Client: The target is a SET domain-containing protein-lysine N-methyltransferase from Mesorhizobium sp.

Target sequence: MTDRIFDRCNAVYVKNVRCKGRGVFANVPFKVGDVIDRAPTWAFEGDEATILNRTGLIEYYFVRDDLQREGNNRVVGYVVFGFISLVNHSSNPNAETIWTDGEAGAWASIVAIKDIMVDEEITHRYKNIPDYPSKVKFIE

Starting minibinder sequence: SFDILDEVAEMAGKKHPKMSFSQFRQLLVLIFFAMTDDGEITDEDLEEFRRNAAEAMRIFEKLKRENQ

The two are predicted to dock like this:
Amino acid sequence: MTDRIFDRCNAVYVKNVRCKGRGVFANVPFKVGDVIDRAPTWAFEGDEATILNRTGLIEYYFVRDDLQREGNNRVVGYVVFGFISLVNHSSNPNAETIWTDGEAGAWASIVAIKDIMVDEEITHRYKNIPDYPSKVKFIE
Amino acid sequence: SFDILDEVAEMAGKKHPKMSFSQFRQLLVLIFFAMTDDGEITDEDLEEFRRNAAEAMRIFEKLKRENQ
């Protein structure tokens, strides 16, 4: 038995990271520019956030700093369907999250910005638009 | 506790009936990971999740159908 939980494409897996909770790891090598995963999202508003915050997702949803439109001021955040939501922050990441807007809503892609070897943790830089949740508030 | 999953299902079924069953199931799995983030996943956690997720799926299905 293994403590790894794989995505459906077997490209990444999830396991515990000591003192950080869970992390997402490469199961295949990635090269700079490779799309590691791409997933649809759920854009949620303040009344929905009240319920979602009670589920622990408050520490896993995304905010966007690339959207400056008036319509997005009702959206509090985005739940990304899939393992992208479990990718940890690093100040020196090997990946970044890129947003694409379309008829079916926003999609998130996580793209390698460095070569990533098998079993290496995939990390991105969090965009801390709201003050909460801030990584600086957690003991590490 | 996973009792909150019923409320999530009601919200999703009423406000987001276009969310697929697959997406809603993924949402429930993500919540499971978020709620168990600080410890090992036990067999008791899995069993409780399965029971509450099954109920949540029923609620979501009903409300999704009603809000078409």
């Amino acid at each position: 038995m293994t403590d790894r939980i794989f995505d459906r494409c077997n490209a990444v897996y999830v396991k515990n990271v000591r003192c950080k909770g869970r992390g997402v790891f490469a199961n295949v090598p990635f090269k700079v520019g490779d799309v590691i995963d791409r997933a649809p999202t759920w854009a949620f508003e303040g009344d929905e956030a009240t319920i979602l915050n009670r589920t622990g997702l408050i520490e896993y949803y995304f905010v966007r700093d690339d959207l400056q439109r008036e319509g997005n001021n009702r959206v509090v955040g985005y739940v990304v369907f899939g393992f992208i939501s479990l990718v940890n922050h690093s100040s020196n990441p090997n990946a970044e999250t890129i947003w694409t807007d379309g008829e079916a809503g926003a999609w998130a892609s996580i793209v390698a910005i460095k070569d990533i070897m098998v079993d290496e943790e995939i990390t991105h830089r969090y965009k801390n638009i709201p003050d909460y949740p801030s990584k600086v508030k957690f003991i590490e | 506790s996973f009792d909150i999953l019923d409320e999530v299902a009601e919200m999703a079924g009423k406000k987001h009936p276009k969310m697929s069953f697959s997406q809603f199931r993924q949402l429930l799995v993500l919540i499971f990971f978020a709620m168990t983030d600080d410890g090992e996943i036990t067999d008791e956690d899995l069993e409780e999740f399965r029971r509450n997720a099954a109920e949540a799926m029923r609620i979501f299905e009903k409300l999704k159908r009603e809000n078409q």

Consultant: Every structure and binding outcome here is a computational prediction, and none comes from an assay.

Client: The first step is F33Y. The binder's F33, in helix 2, lies against the target's I5, R22 and L86 and has a backbone hydrogen bond to R22. What does the mutation do to predicted affinity?

Consultant: Nothing meaningful, so the starting design remains the parent sequence. Y33 keeps the R22 and L86 contacts but leaves I5, and the binder's T36 loses a hydrogen bond to R22. The ring seems to do the same job with a hydroxyl added.

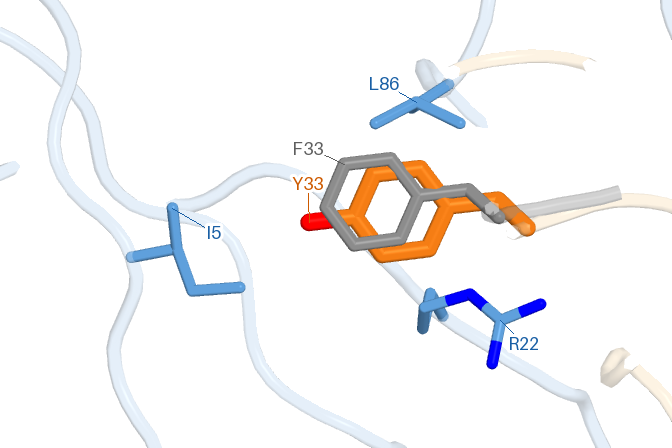
F33Y beside the target's I5, R22 and L86, with the old side chain gray, the new one orange and target residues blue. Here and below, any dashes link polar atoms that lie close in one sampled model; a bond that most other predictions lack is treated as absent in the text.

Client: The binder's L27, in helix 2, rests on the target's W42. Up, down or flat: predicted binding after L27A?

Consultant: Down, so L27 stays. A27 touches the target's F81 but not W42. Other contacts shuffle, with the binder's M11 leaving the target's E48 and L52. Alanine is probably too short to fill the hydrophobic space beside the tryptophan.

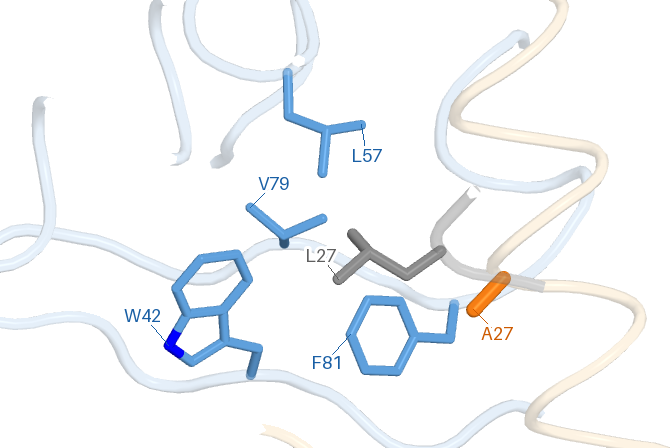
L27A with the target's W42, L57, V79 and F81.

Client: In helix 1, the binder's K15 forms a salt bridge with the target's D47 and leans on E48. Would the K15R variant be a stronger or a weaker candidate?

Consultant: Stronger, the predictions suggest, and it becomes the parent sequence. R15 forms salt bridges with the target's E45, D47 and E48. Arginine spreads its charge over a broad guanidinium group, which likely serves this acidic cluster better than lysine's compact tip.

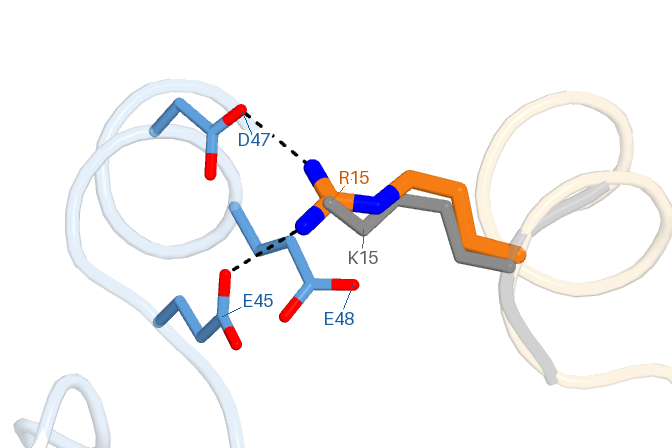
K15R with the target's E45, D47 and E48.

Client: The binder's K18 sits in the loop after helix 1, with no lasting target contact. Does K18G make the binder less effective?

Consultant: No, it is predicted to be about equally effective, and the parent sequence keeps K18. Glycine makes no steady contact either, so this side chain appears to matter little to the interface.

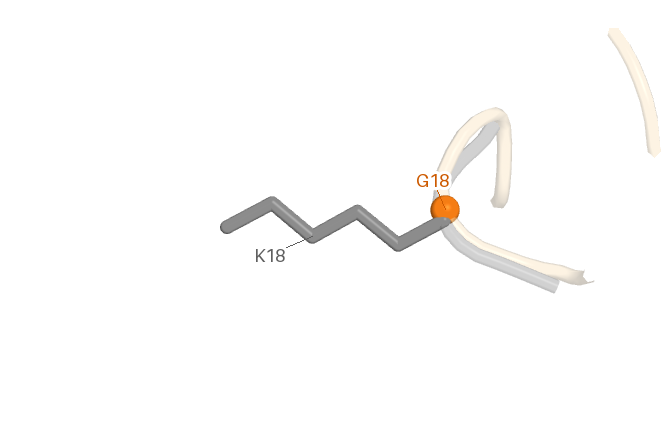
K18G, with no target residue near enough to be drawn.

Client: Next come Q23K and L30R together, in helix 2. The binder's Q23 touches the target's F81, and L30 touches S85 and L86. Explain whether this variant gains or loses affinity against the parent sequence.

Consultant: It loses a great deal of predicted affinity, and neither mutation is kept. K23 stays by F81 and hydrogen-bonds to the target's T41 backbone, while R30 meets L57 and hydrogen-bonds to S85. However, the binder's R15 loses its salt bridge to E48, and its M19 leaves F81. Putting a charge in the largely nonpolar surroundings of position 30 may be costly, but the two mutations can't be separated.

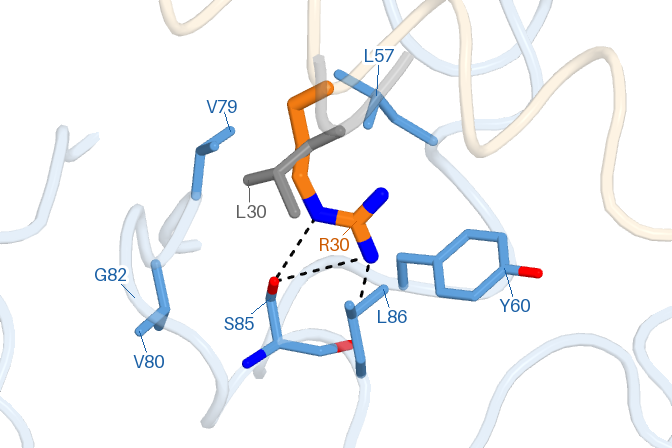
L30R with the target's L57, Y60, V79, V80, G82, S85 and L86.

Client: The binder's Q26, in helix 2, touches the target's F81 and hydrogen-bonds to the G82 backbone. What does Q26F do to affinity?

Consultant: It raises predicted affinity, so F26 joins R15 in the parent sequence. The ring lies across the target's F81, G82 and S85, and the binder's F33 picks up Y60, though a few contacts elsewhere lapse. Covering this patch with a broad nonpolar side chain seems worth more than the lost hydrogen bond.

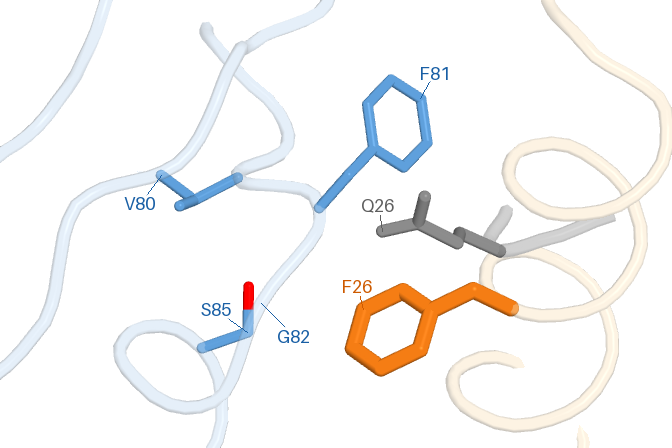
Q26F with the target's V80, F81, G82 and S85.

Client: In this parent sequence, the binder's F33 contacts the target's R22, Y60 and L86. Is binding up, down or flat after F33Y here?

Consultant: Flat in the predictions, so F33 stays. Tyrosine touches the same residues. In both backgrounds, the hydroxyl brings no apparent benefit or penalty.

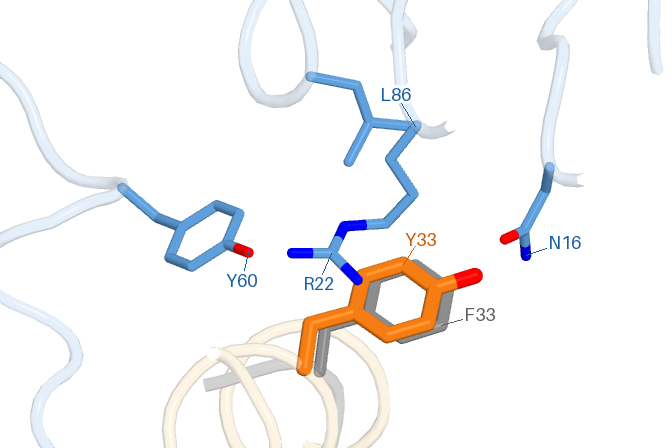
F33Y with the target's N16, R22, Y60 and L86.

Client: The next step pairs I4L with L30M. The binder's I4, in helix 1, touches the target's T55, and L30 sits against L57 and S85. Is this a stronger or a weaker candidate?

Consultant: Weaker, as modelled, and both are set aside. L4 adds the target's R54, and M30 reaches Y60 and V79 as well. Meanwhile the binder's F33 loses contact with Y60, and its D37 loses a hydrogen bond to that tyrosine. The longer methionine may disturb its neighbors there, although I4L could also contribute.

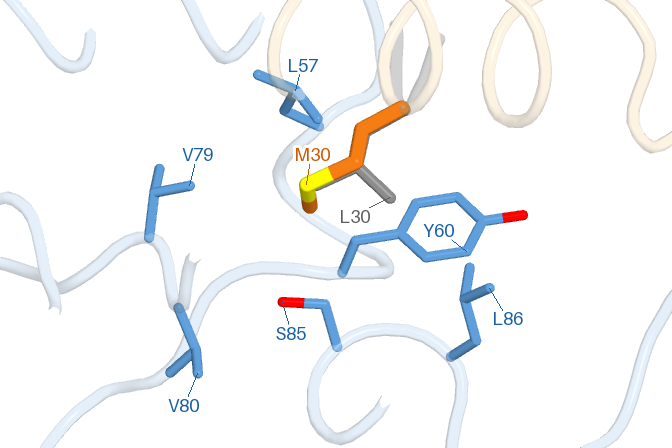
L30M with the target's L57, Y60, V79, V80, S85 and L86.

Client: The binder's V8, in helix 1, only grazes the target's I51 and T55, and D38, in helix 2, has no steady contact. Do V8Q and D38N together make the binder less effective?

Consultant: Yes, far less effective by prediction, so the parent sequence is unchanged. The variant has no reliably placed complex from which to read contacts. A larger polar residue might fit poorly near I51, but such sparse original contacts don't explain the size of the drop or show which mutation causes it.

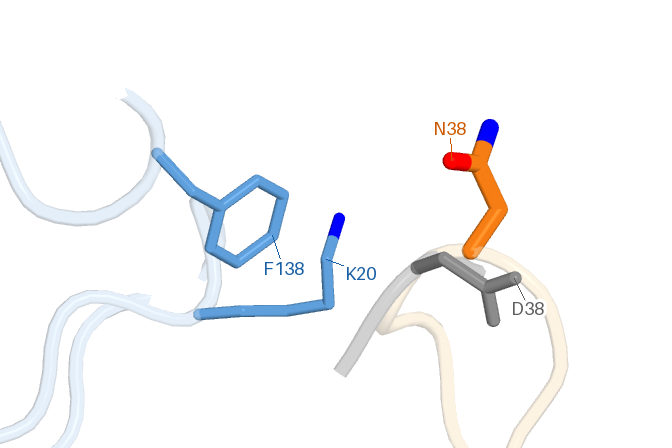
D38N, with the variant laid onto the parent's pose, near the target's K20 and F138.

Client: Now E7K with D37R. The binder's E7, in helix 1, forms a salt bridge with the target's R54. Its D37, in helix 2, pairs with R22 and hydrogen-bonds to Y60, but lies near the like-charged E59. Is affinity gained or lost?

Consultant: Neither; predicted affinity is roughly conserved, and the pair is not adopted. K7 now faces the positive R54, while R37 gives up R22 and Y60 for a salt bridge with E59. Gains and losses may cancel, or these charge pairs may simply count for little.

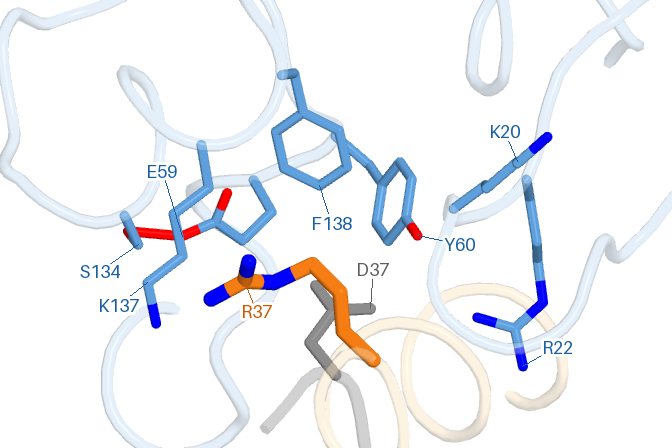
D37R with the target's K20, R22, E59, Y60, S134, K137 and F138.

Client: The binder's M19, in the loop, nestles against the target's W42 and F81. What does M19N do to affinity?

Consultant: It lowers predicted affinity sharply, and M19 stays. The variant cannot be positioned on the target with any confidence. Methionine's flexible, nonpolar chain suits these aromatic rings, and a short polar asparagine probably cannot replace it.

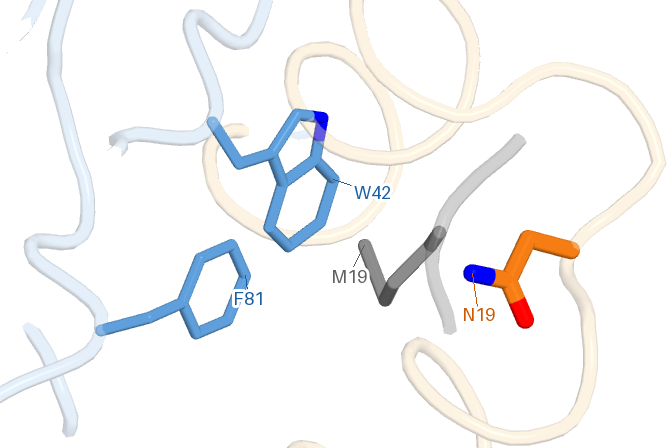
M19N, with the variant laid onto the parent's pose, beside the target's W42 and F81.

Client: Also in the loop, the binder's H16 both touches and hydrogen-bonds to the target's W42 and E48. Up, down or flat after H16R?

Consultant: Far down in the predictions, so H16 is retained. R16 finds no steady partner and the binder shifts. Its R15 loses the target's D47, L27 loses W42, and D37 loses R22. Although arginine suits position 15, this site seems to need histidine's compact shape and hydrogen-bond geometry more than a positive charge.

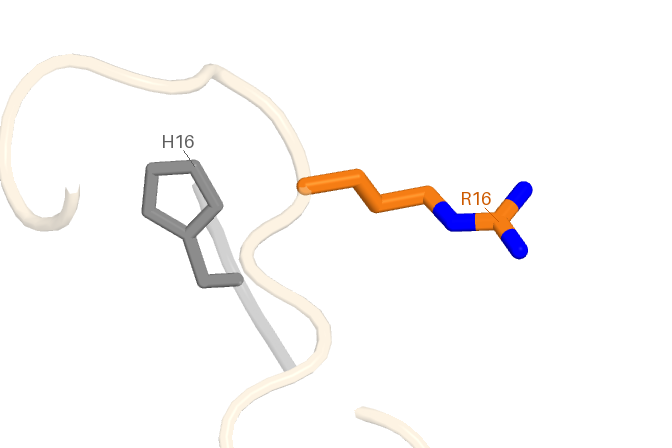
H16R, with the old binder laid onto the new pose and no target residue near enough to be drawn.

Client: This step combines R15K and L30Y. The binder's R15 pairs with the target's E45, D47 and E48, and L30 contacts L57 and S85. Would that be a stronger or a weaker candidate?

Consultant: Much weaker, the modelling suggests, and neither is carried forward. K15 lacks the salt bridge to E48. Y30 leaves L57 for F81 and hydrogen-bonds to the G82 backbone, while the binder's F26 loses G82. Tyrosine may intrude on the patch that F26 covers, but returning to lysine also undoes an earlier gain, so both could contribute.

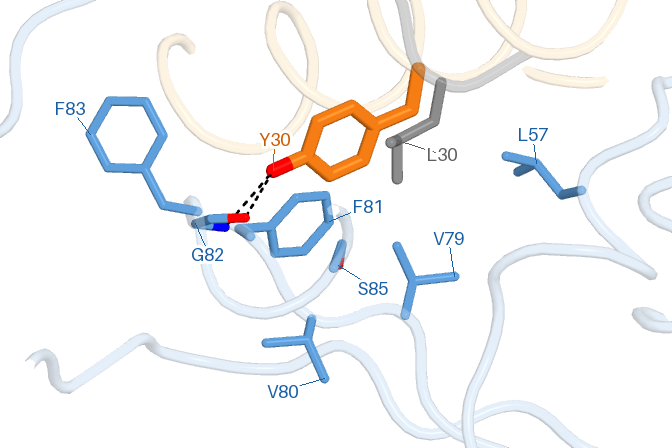
L30Y with the target's L57, V79, V80, F81, G82, F83 and S85.

Client: In helix 2, the binder's T36 now only brushes the target's R22, and D38 has no steady partner. Do T36E and D38E together make the binder less effective?

Consultant: No, it is predicted to be more effective, and both enter the parent sequence. E36 forms a salt bridge with R22, whereas E38 lies near the target's like-charged E59. The binder's I4, V8 and L27 also gain the target's R54, L52 and L57, respectively, while I31 loses L57. The new salt bridge is a plausible explanation, but neither mutation appears alone.

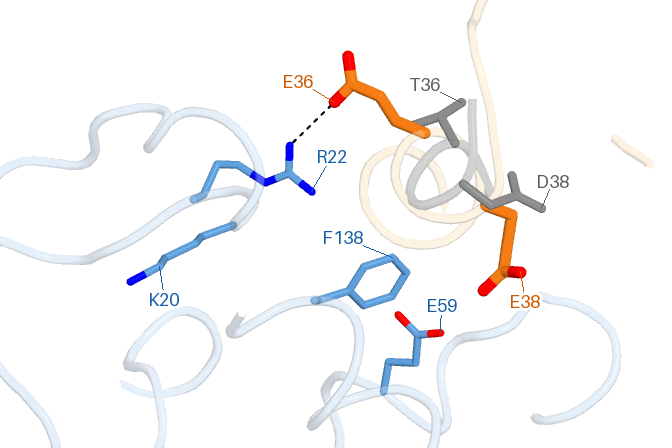
T36E and D38E with the target's K20, R22, E59 and F138.

Client: The binder's M11, in helix 1, contacts the target's W42, E48, I51 and L52, and M19 contacts W42 and F81. Does a variant with M11A and M19Y gain or lose affinity?

Consultant: It loses heavily in the predictions, so both methionines stay. A11 only skims I51. Y19 keeps W42 and F81 and adds a hydrogen bond to the target's T41 backbone, and the binder's A12 meets W42. The space vacated at position 11 is a likely problem, though a poor fit for the rigid tyrosine can't be excluded.

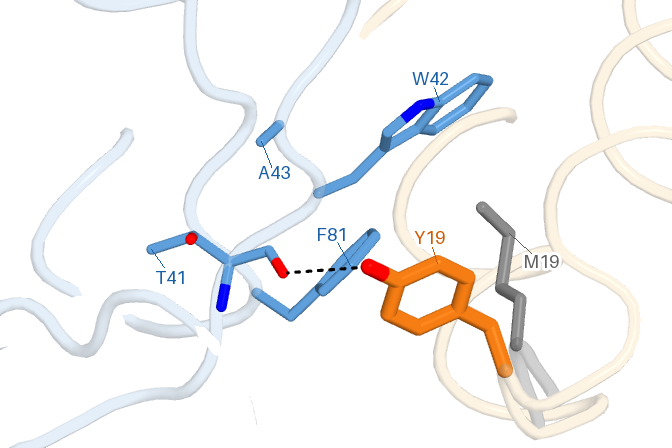
M19Y with the target's T41, W42, A43 and F81.

Client: The binder's H16 still hydrogen-bonds to the target's W42 and E48, and E36 pairs with R22. What do H16R and E36T together do to affinity?

Consultant: They lower predicted affinity greatly, and the parent sequence stands. T36 hydrogen-bonds to R22 in place of the salt bridge. R16 again has no steady contact and the binder shifts, with its V8 leaving the target's L52, R15 leaving D47 and F26 leaving S85. H16R alone caused a large drop earlier, so it may be enough to explain this one.

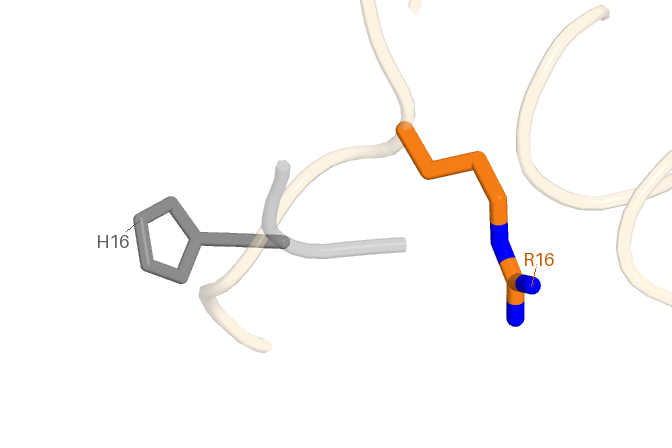
H16R, with the old binder laid onto the shifted pose and no target residue close enough to show.

Client: Which design is best overall?

Consultant: The one carrying K15R, Q26F, T36E and D38E. It is predicted to bind far better than the starting design, with a confidently modelled interface.

Final sequence: SFDILDEVAEMAGKRHPKMSFSQFRFLLVLIFFAMEDEGEITDEDLEEFRRNAAEAMRIFEKLKRENQ

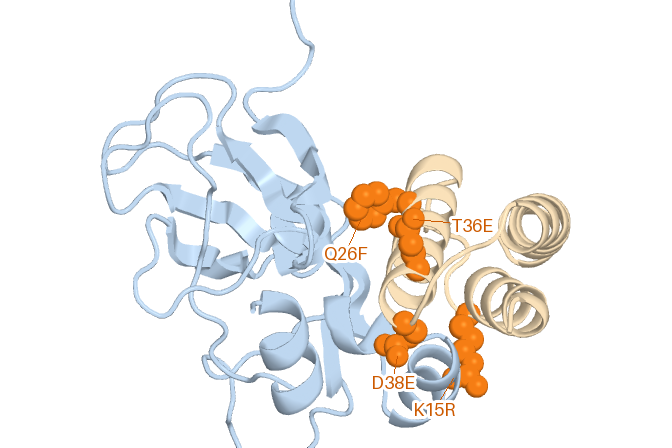
The whole final complex, with the target pale blue, the binder pale orange and the side chains that differ from the start as orange spheres.

Client: What does this target want from a binder?

Consultant: The predictions favor nonpolar coverage of the target's W42, F81 and nearby helices, supplied by the binder's M11, M19, F26, L27 and L30. Single mutations support methionine at 19, phenylalanine at 26 and leucine at 27, while the evidence for M11 and L30 comes from paired changes. They also favor histidine at binder position 16, hydrogen-bonded to the target's W42 and E48, and arginine at 15, facing the acidic cluster around D47 and E48. Glutamates at binder positions 36 and 38 are favored as a pair, with E36 meeting the target's R22. Position 33 accepts phenylalanine or tyrosine, and 18 tolerates glycine.

They argue against shrinking the binder's L27, putting a short polar residue at 19, or placing arginine at 16. Every variant that replaces M11 or L30 also fares worse, as does V8Q with D38N. Several of the weaker variants add hydrogen bonds, so a new contact looks promising only when the surrounding fit survives.